Researcher: The target is a PucR family transcriptional regulator from Limosilactobacillus reuteri, possibly just one domain of it: MLKRKDGKELIDTICEFIKCNMSVNQTAHNLFVHRNTLNNRLLRIKKLFELDPKNTEDLFQLFIGYISFYYRQTL

The starting design is an 89-residue minibinder: NSPAEIDAELLELFAQFVKMFKKKGTSNKYIRQLLEALLIIAEKGEVDTDDLKEVFEMIKDIYEEPAKDGVDPETEELIEQVEEAIKNR

Modelled complex:
């Protein structure tokens, strides 16, 4: 439960950040969190994966990793 | 969410990256990564084939701009693989 919720929170954050064209303010607004909370989540992602979601190329790598993981588990 | 809803959202987010790379410019390396990801979605995703075609055309437009990295055989092979995967749906 906690691991699933934590993983879902990070995936939702990545997906919303992409949707909002990498806007911290808009993403925080859409997720109903304070900007500081979002920045802490983005920093957590950066630490976990050694990829900075505020960098377009790194965010793309995070997304590619999610696609690969999602479809392998579906099989 | 249903598998079809998740797949549709993934394709929408993917299209957002294609738009970002088109606006900023990109290299054949990232174009190949876009094509590889689209191939996975085309082969495994429960998504609208017309939506796949639209995103595929956007990626091809980025590659075929005259001022880009030029002809890249690996990218052209991936383009053929994606085209075949979409046809075989």
């Amino acid at each position: 439960m906690l691991k699933r919720k934590d993983g879902k929170e990070l995936i939702d954050t990545i997906c919303e950040f992409i949707k909002c064209n990498m806007s911290v303010n808009q993403t925080a607004h859409n997720l109903f969190v304070h900007r500081n909370t979002l920045n802490n989540r983005l920093l957590r992602i950066k630490k976990l994966f050694e990829l900075d979601p505020k960098n377009t190329e790194d965010l793309f790598q995070l997304f590619i990793g999610y696609i690969s993981f999602y479809y392998r588990q579906t099989l | 969410n249903s598998p079809a809803e998740i797949d549709a959202e993934l394709l929408e987010l993917f299209a957002q990256f294609v738009k970002m790379f088109k606006k900023k410019g990109t290299s054949n390396k990232y174009i190949r990564q876009l094509l590889e990801a689209l191939l996975i979605i085309a082969e495994k995703g429960e998504v609208d084939t017309d939506d796949l075609k639209e995103v595929f055309e956007m990626i091809k437009d980025i590659y075929e701009e005259p001022a880009k990295d030029g002809v890249d055989p690996e990218t052209e092979e991936l383009i053929e693989q994606v085209e075949e995967a979409i046809k075989n749906r």

Where do they meet?

Modeller: On a largely helical, hydrophobic face of the target. Binder helix 1 runs from target Tyr70 and Tyr71, past Phe63, to Ile18 and Thr56. Helix 2 lies alongside, reaching target Phe60 and Tyr71. All structures and binding effects here are computed, not measured.

Researcher: The first trial is Leu10→Gln. The binder's leucine sits in helix 1 against target Phe63, Tyr66, Tyr70 and Tyr71. Would the variant bind less well than the starting design?

Modeller: Yes, it is predicted to bind less well. Glutamine hydrogen-bonds to target Tyr66 and Tyr71 and touches Ile67, but leaves Phe63. The new bonds may not repay the cost of burying an amide.

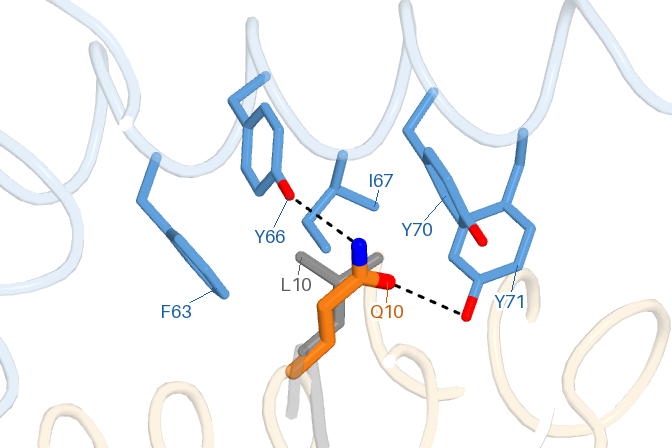
Leu10→Gln among target Phe63, Tyr66, Tyr70 and Tyr71, with the old side chain gray, the new one orange and target residues blue. The close-ups each come from a single predicted structure, whose polar contacts are dashed; a bond that most other predictions lack is treated as absent in the text.

Researcher: In helix 1, Ile6 touches target Tyr70, and Phe17 nestles among target Ile18, Leu59, Phe60 and Phe63. How does Ile6→Phe/Phe17→Asp compare with the incumbent, our best design so far?

Modeller: It falls far short in predicted affinity, and no reliable bound arrangement emerges. A charge in that hydrophobic pocket is the likely culprit, though the edits aren't separated.

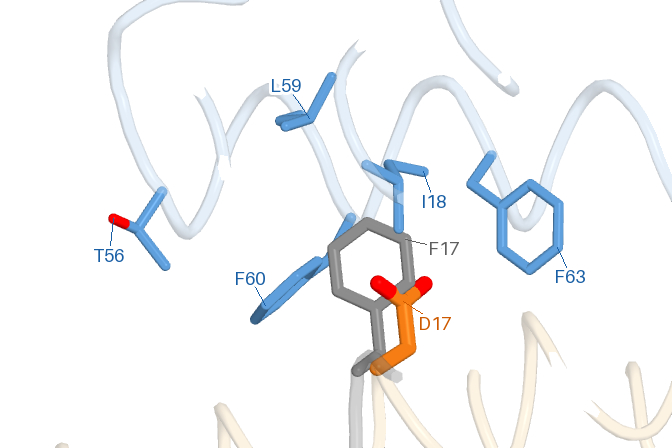
Phe17→Asp beside target Ile18, Leu59, Phe60 and Phe63.

Researcher: In helix 2, Leu34 rests on target Phe60, and Ile41 grazes target Ile67 and Tyr71. In what direction, if any, would Leu34→Phe/Ile41→Glu move binding?

Modeller: Sharply downward, by prediction. Phe34 still meets target Phe60, but Glu41 finds no lasting partner, and binder Asp7 and Ile40 stop packing against target Tyr71. Either the added bulk or the charge could unsettle the helices.

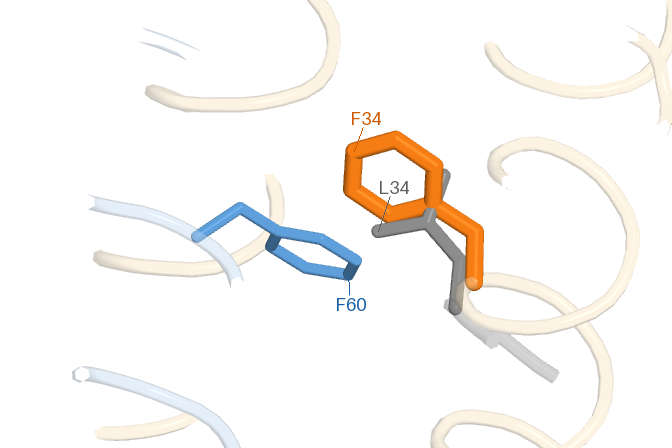
Leu34→Phe next to target Phe60.

Researcher: Gln16, in helix 1, leans on target Ile18. Does Gln16→Trp bind less well than the incumbent?

Modeller: Yes, far less well in the prediction, which yields no trustworthy complex. The large indole may simply not fit there.

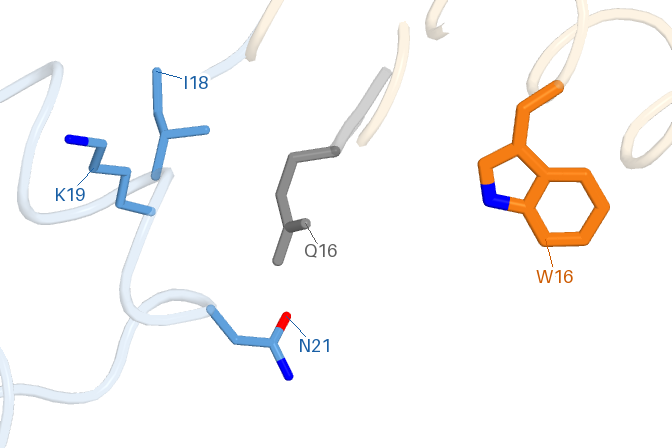
Gln16→Trp laid onto the earlier design's pose, near target Ile18, Lys19 and Asn21.

Researcher: In helix 2, Glu36 has no stable contact with the target, while Ile40 touches target Tyr71. Does Glu36→Gln/Ile40→Leu hold on more tightly?

Modeller: Seemingly yes, as modelled, so this becomes the incumbent. Gln36 stays clear of the target, while Leu40 reaches target Ile67 as well as Tyr71. Leucine's shape may suit that patch better, although removing the charge at 36 could also contribute.

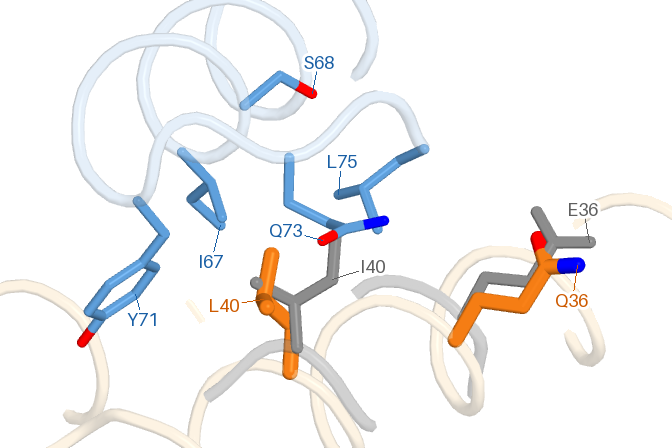
Glu36→Gln/Ile40→Leu with target Ile67, Tyr71, Gln73 and Leu75.

Researcher: Ile6 and Leu10 both contact target Tyr70, with Leu10 also against target Phe63, Tyr66 and Tyr71. Would Ile6→Glu/Leu10→Pro bind less well?

Modeller: Yes, much less well, the prediction says. Glu6 disengages, Pro10 gives up target Phe63 and Tyr66, and binder Asp7 loses its hydrogen bonds to target Tyr70 and Tyr71. Proline probably distorts helix 1, but the glutamate may share the blame.

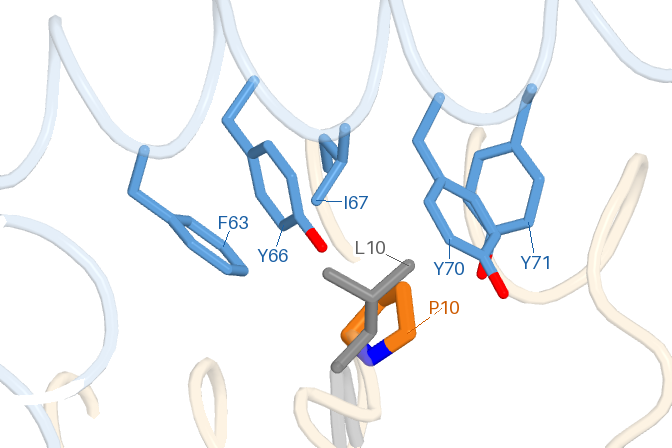
Leu10→Pro among target Phe63, Tyr66, Ile67, Tyr70 and Tyr71.

Researcher: Glu9 in helix 1 forms a salt bridge with target Lys19, and Lys44 in helix 2 lies against target Tyr71. How does Glu9→Asn/Lys44→Arg compare?

Modeller: Its predicted affinity falls short of the incumbent's. Arg44 keeps target Tyr71 and adds Leu75, but Asn9 has no steady partner. Losing the salt bridge is a plausible cause, though it isn't tested alone.

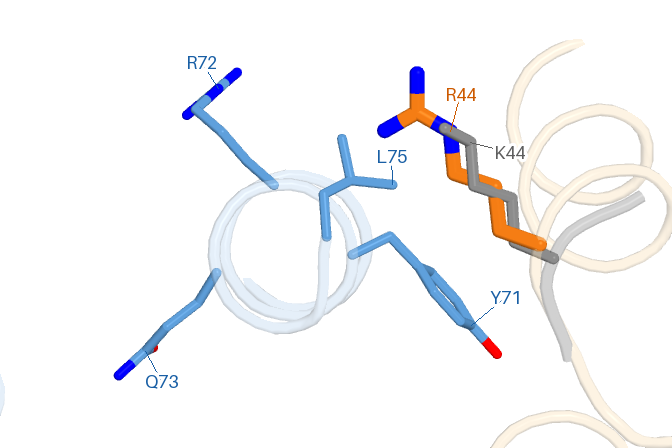
Lys44→Arg near target Tyr71, Gln73 and Leu75.

Researcher: Asp7 in helix 1 hydrogen-bonds to target Tyr70 and Tyr71, and Ala37 in helix 2 only brushes target Ile64 and Ile67. Which way would Asp7→Ala/Ala37→Val move binding?

Modeller: Upward, as computed, and both edits are carried forward. Ala7 gives up those bonds and hardly reaches the target, while Val37 settles against target Phe60 and Ile64. Valine may fill a hydrophobic gap, and dropping the aspartate may spare the cost of stripping its water; the pair leaves the credit unresolved.

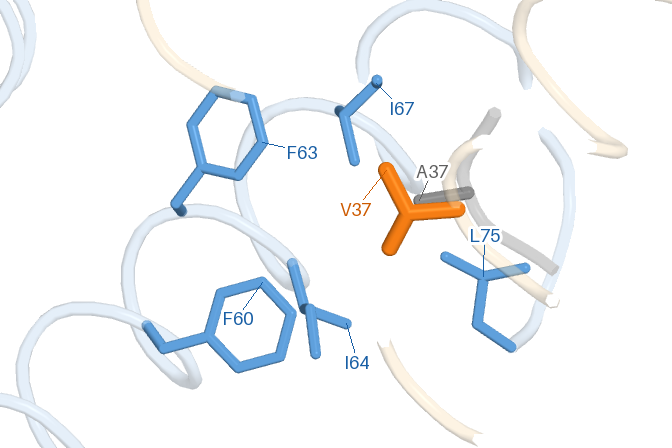
Ala37→Val beside target Phe60, Phe63, Ile64 and Ile67.

Researcher: In this incumbent, Leu10 contacts target Tyr66, Ile67, Tyr70 and Tyr71. Does Leu10→Gln bind less well here?

Modeller: No, it is expected to bind about as well, so leucine stays. Glutamine keeps those neighbours and again hydrogen-bonds to target Tyr66 and Tyr71. This time the leucine has no contact with target Phe63 to forfeit, which may explain the different result.

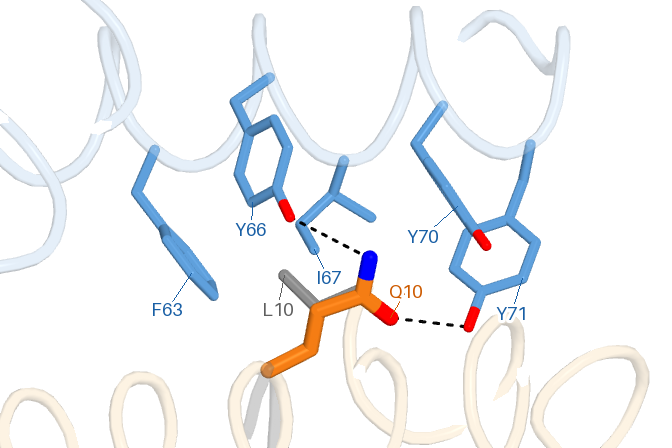
Leu10→Gln with target Tyr66, Ile67, Tyr70 and Tyr71.

Researcher: Ile41 now touches target Ile67. Does Ile41→Leu grip more tightly?

Modeller: Seemingly not; its predicted grip stays similar, and the incumbent stands. Leu41 only skims target Tyr71, while binder Lys44 gains a hydrogen bond to target Gln73. The small changes may cancel out.

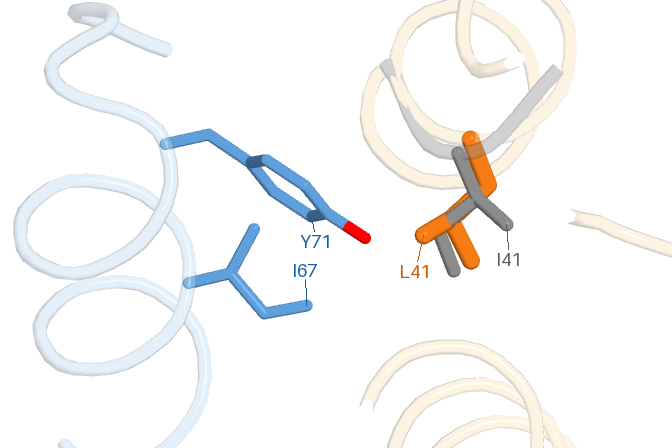
Ile41→Leu near target Ile67 and Tyr71.

Researcher: Ile6 still rests against target Tyr70. Would Ile6→Lys bind less well?

Modeller: No, about as well by prediction, and isoleucine is retained. Lysine keeps target Tyr70 and adds a hydrogen bond to Tyr66. Its long carbon chain probably stands in for isoleucine, while a bond at the interface's edge must compete with water.

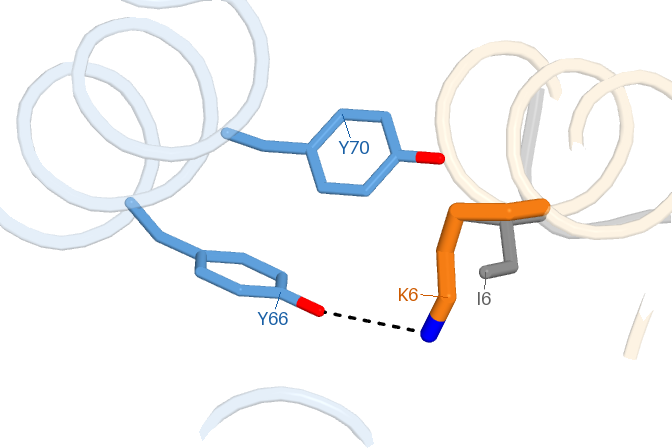
Ile6→Lys beside target Tyr66 and Tyr70.

Researcher: Leu34 touches target Phe60, and Lys44 touches target Tyr71. How does Leu34→Phe/Lys44→Ala compare with the incumbent?

Modeller: It comes out below it in computed affinity. Both new residues keep those partners, but binder Gln33 loses its hydrogen bond to target Gln61, and Val37 leaves target Phe60 and Ile64. The larger ring may push helix 2 away, though Phe34 is never tried alone.

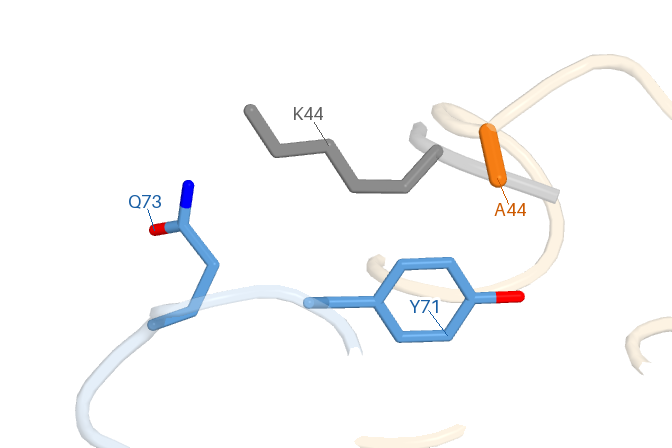
Lys44→Ala near target Tyr71 and Gln73.

Researcher: Glu9 pairs with target Lys19, and Leu40 lies against target Tyr71, Gln73 and Leu75. In what direction would Glu9→Pro/Leu40→Gln move binding?

Modeller: Steeply downward in the prediction, with no dependable docking. Proline removes the salt bridge and may kink helix 1, while glutamine makes a hydrophobic contact polar. Either could be enough.

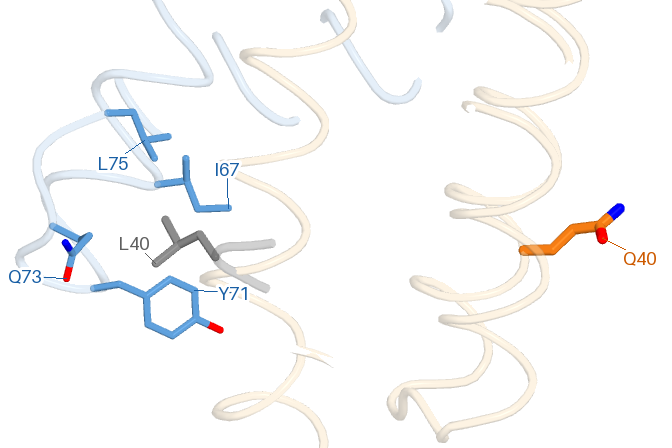
Leu40→Gln laid onto the earlier design's pose, near target Ile67, Tyr71, Gln73 and Leu75.

Researcher: Phe14, in helix 1, meets target Phe60 and Phe63. Does Phe14→Leu bind less well?

Modeller: No, it is predicted to bind better and becomes the incumbent. Leu14 keeps only target Phe63, and binder Val37 shifts from target Phe60 to Phe63. A smaller hydrophobic side chain may let both helices seat more comfortably around that ring.

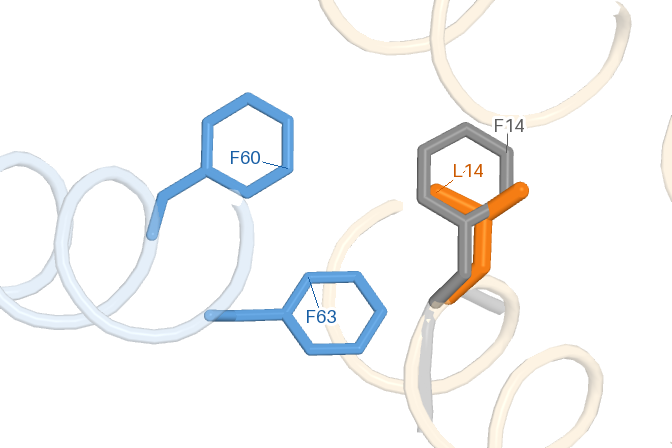
Phe14→Leu beside target Phe60 and Phe63.

Researcher: Met20, in helix 1, lies among target Ile18, Asn21, Met22 and Thr56. Does Met20→Tyr hold on more tightly?

Modeller: Seemingly not; its modelled grip loosens greatly. Tyrosine hydrogen-bonds to target Asn21 but leaves Ile18. Binder Gln16 loses its own bond to that asparagine, and binder Phe21 parts from target Thr56 and Glu57. A rigid ring probably cannot follow this surface as methionine does.

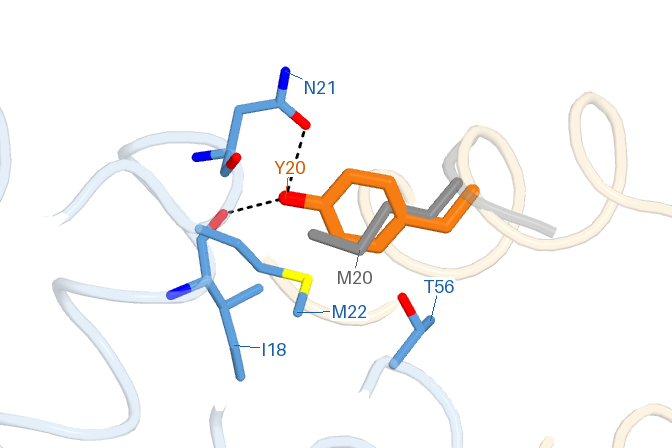
Met20→Tyr among target Ile18, Asn21, Met22 and Thr56.

Researcher: Lys24 in helix 1 touches target Thr56 and forms a salt bridge with Glu57. Leu40 contacts target Ile67, Tyr71, Gln73 and Leu75. Would Lys24→Val/Leu40→Trp bind less well?

Modeller: Yes, it is expected to bind far less well. Val24 keeps target Thr56 without the salt bridge. Trp40 abandons target Ile67 and Tyr71, lying against Arg72 and Leu75, and binder Leu14 loses target Phe63. The indole looks too large for leucine's place, though both edits may matter.

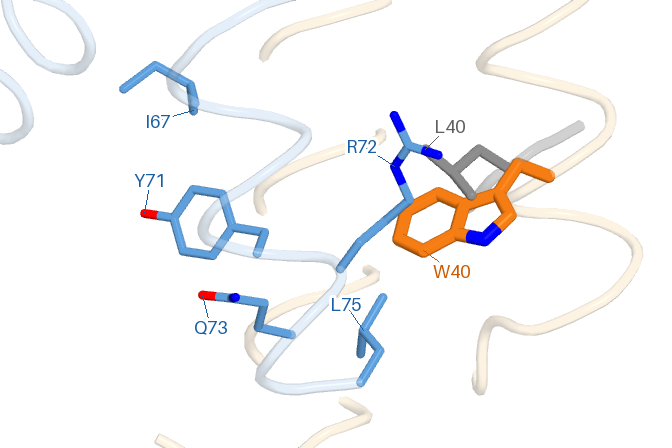
Leu40→Trp with target Ile67, Tyr71, Arg72 and Leu75.

Researcher: Leu10 now touches target Tyr66, Ile67 and Tyr71, and Lys24 still engages target Thr56 and Glu57. How does Leu10→Phe/Lys24→Pro compare?

Modeller: It closely matches the incumbent in predicted affinity and isn't adopted. Phe10 adds target Tyr70, while Pro24 lets go of the target. Either the salt bridge matters little or the aromatic contact offsets its loss. Near the end of helix 1, proline may also disturb less.

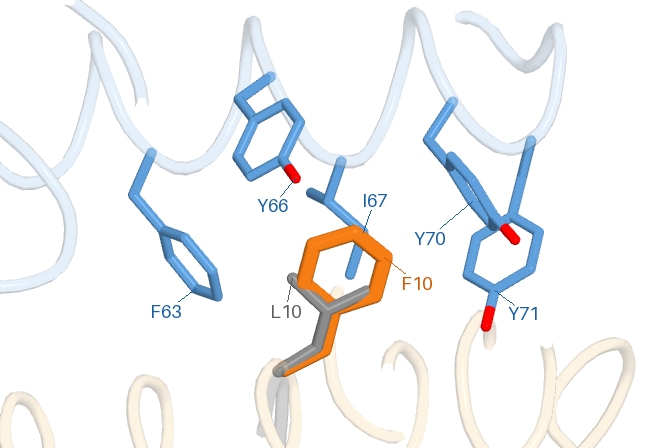
Leu10→Phe among target Tyr66, Ile67, Tyr70 and Tyr71.

Researcher: Leu14 sits against target Phe63, and Lys44 against target Tyr71 and Gln73. Which way would Leu14→Arg/Lys44→Leu move binding?

Modeller: Far downward, as computed, and no convincing complex forms. I suspect the arginine, which brings charge into the hydrophobic centre, but the loss of Lys44 cannot be excluded.

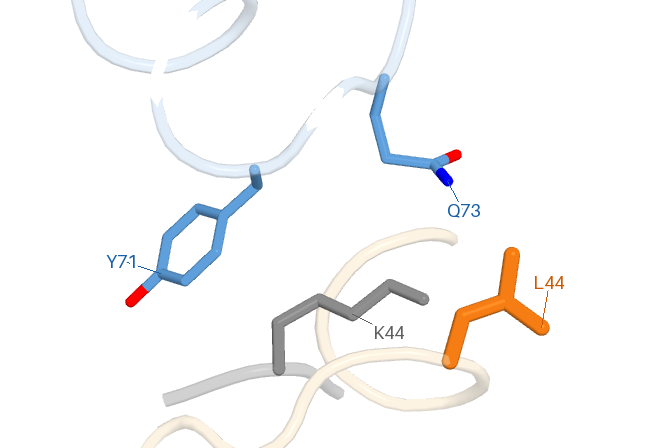
Lys44→Leu laid onto the earlier design's pose, near target Tyr71 and Gln73.

Researcher: Phe17 still occupies the pocket of target Ile18, Leu59, Phe60 and Phe63. Does Phe17→Gly bind less well?

Modeller: Yes, predicted binding is far weaker. Glycine makes only glancing contact with target Phe60, and binder Leu14 loses target Phe63. The edit probably leaves a cavity and loosens the helix. Made alone, it gives the clearest evidence for Phe17's importance.

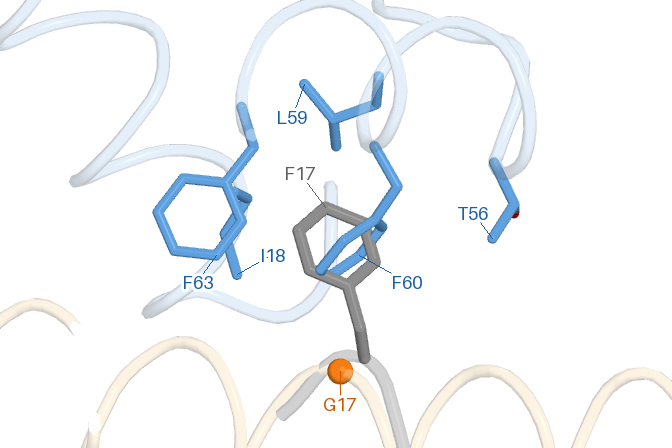
Phe17→Gly beside target Ile18, Leu59, Phe60 and Phe63.

Researcher: Which design is best overall?

Modeller: The one carrying Asp7→Ala/Phe14→Leu/Glu36→Gln/Ala37→Val/Ile40→Leu. It is predicted to bind far better than the start, with a confidently modelled interface. Its sequence is: NSPAEIAAELLELLAQFVKMFKKKGTSNKYIRQLLQVLLLIAEKGEVDTDDLKEVFEMIKDIYEEPAKDGVDPETEELIEQVEEAIKNR

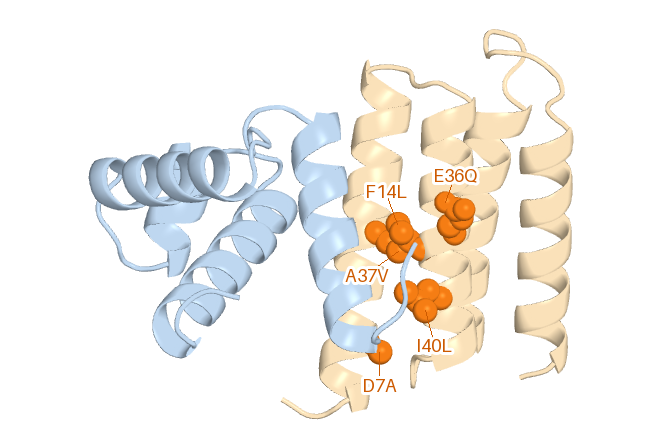
The final complex, with the target pale blue, the binder pale orange and the side chains that differ from the start as orange spheres.

Researcher: So what does this target want from a binder?

Modeller: The predictions favor well-fitted hydrophobic side chains on two helices. Binder Phe17 fills the pocket between target Ile18, Leu59, Phe60 and Phe63, with Leu13 alongside. Leucine does better than phenylalanine at binder position 14, and flexible methionine much better than tyrosine at 20. On helix 2, the favored design puts Leu34 on target Phe60, Val37 on Phe63 and Ile64, and Leu40 on Ile67 and Tyr71, though the evidence for these comes from paired edits.

Around the rim, the predictions favor keeping binder Gln16 and, less certainly, Glu9 opposite target Lys19 and Lys44 against target Tyr71. Binder positions 6, 10 and 41 allow some variation, depending on context at 10, and extra hydrogen bonds to the target's tyrosines bring no predicted gain.

They disfavor glycine at binder position 17 and large rings at 16 and 20. From paired edits, they also caution against charge at 14, 17 or 41, proline at 9 or 10, phenylalanine at 34, and a polar or oversized side chain at 40.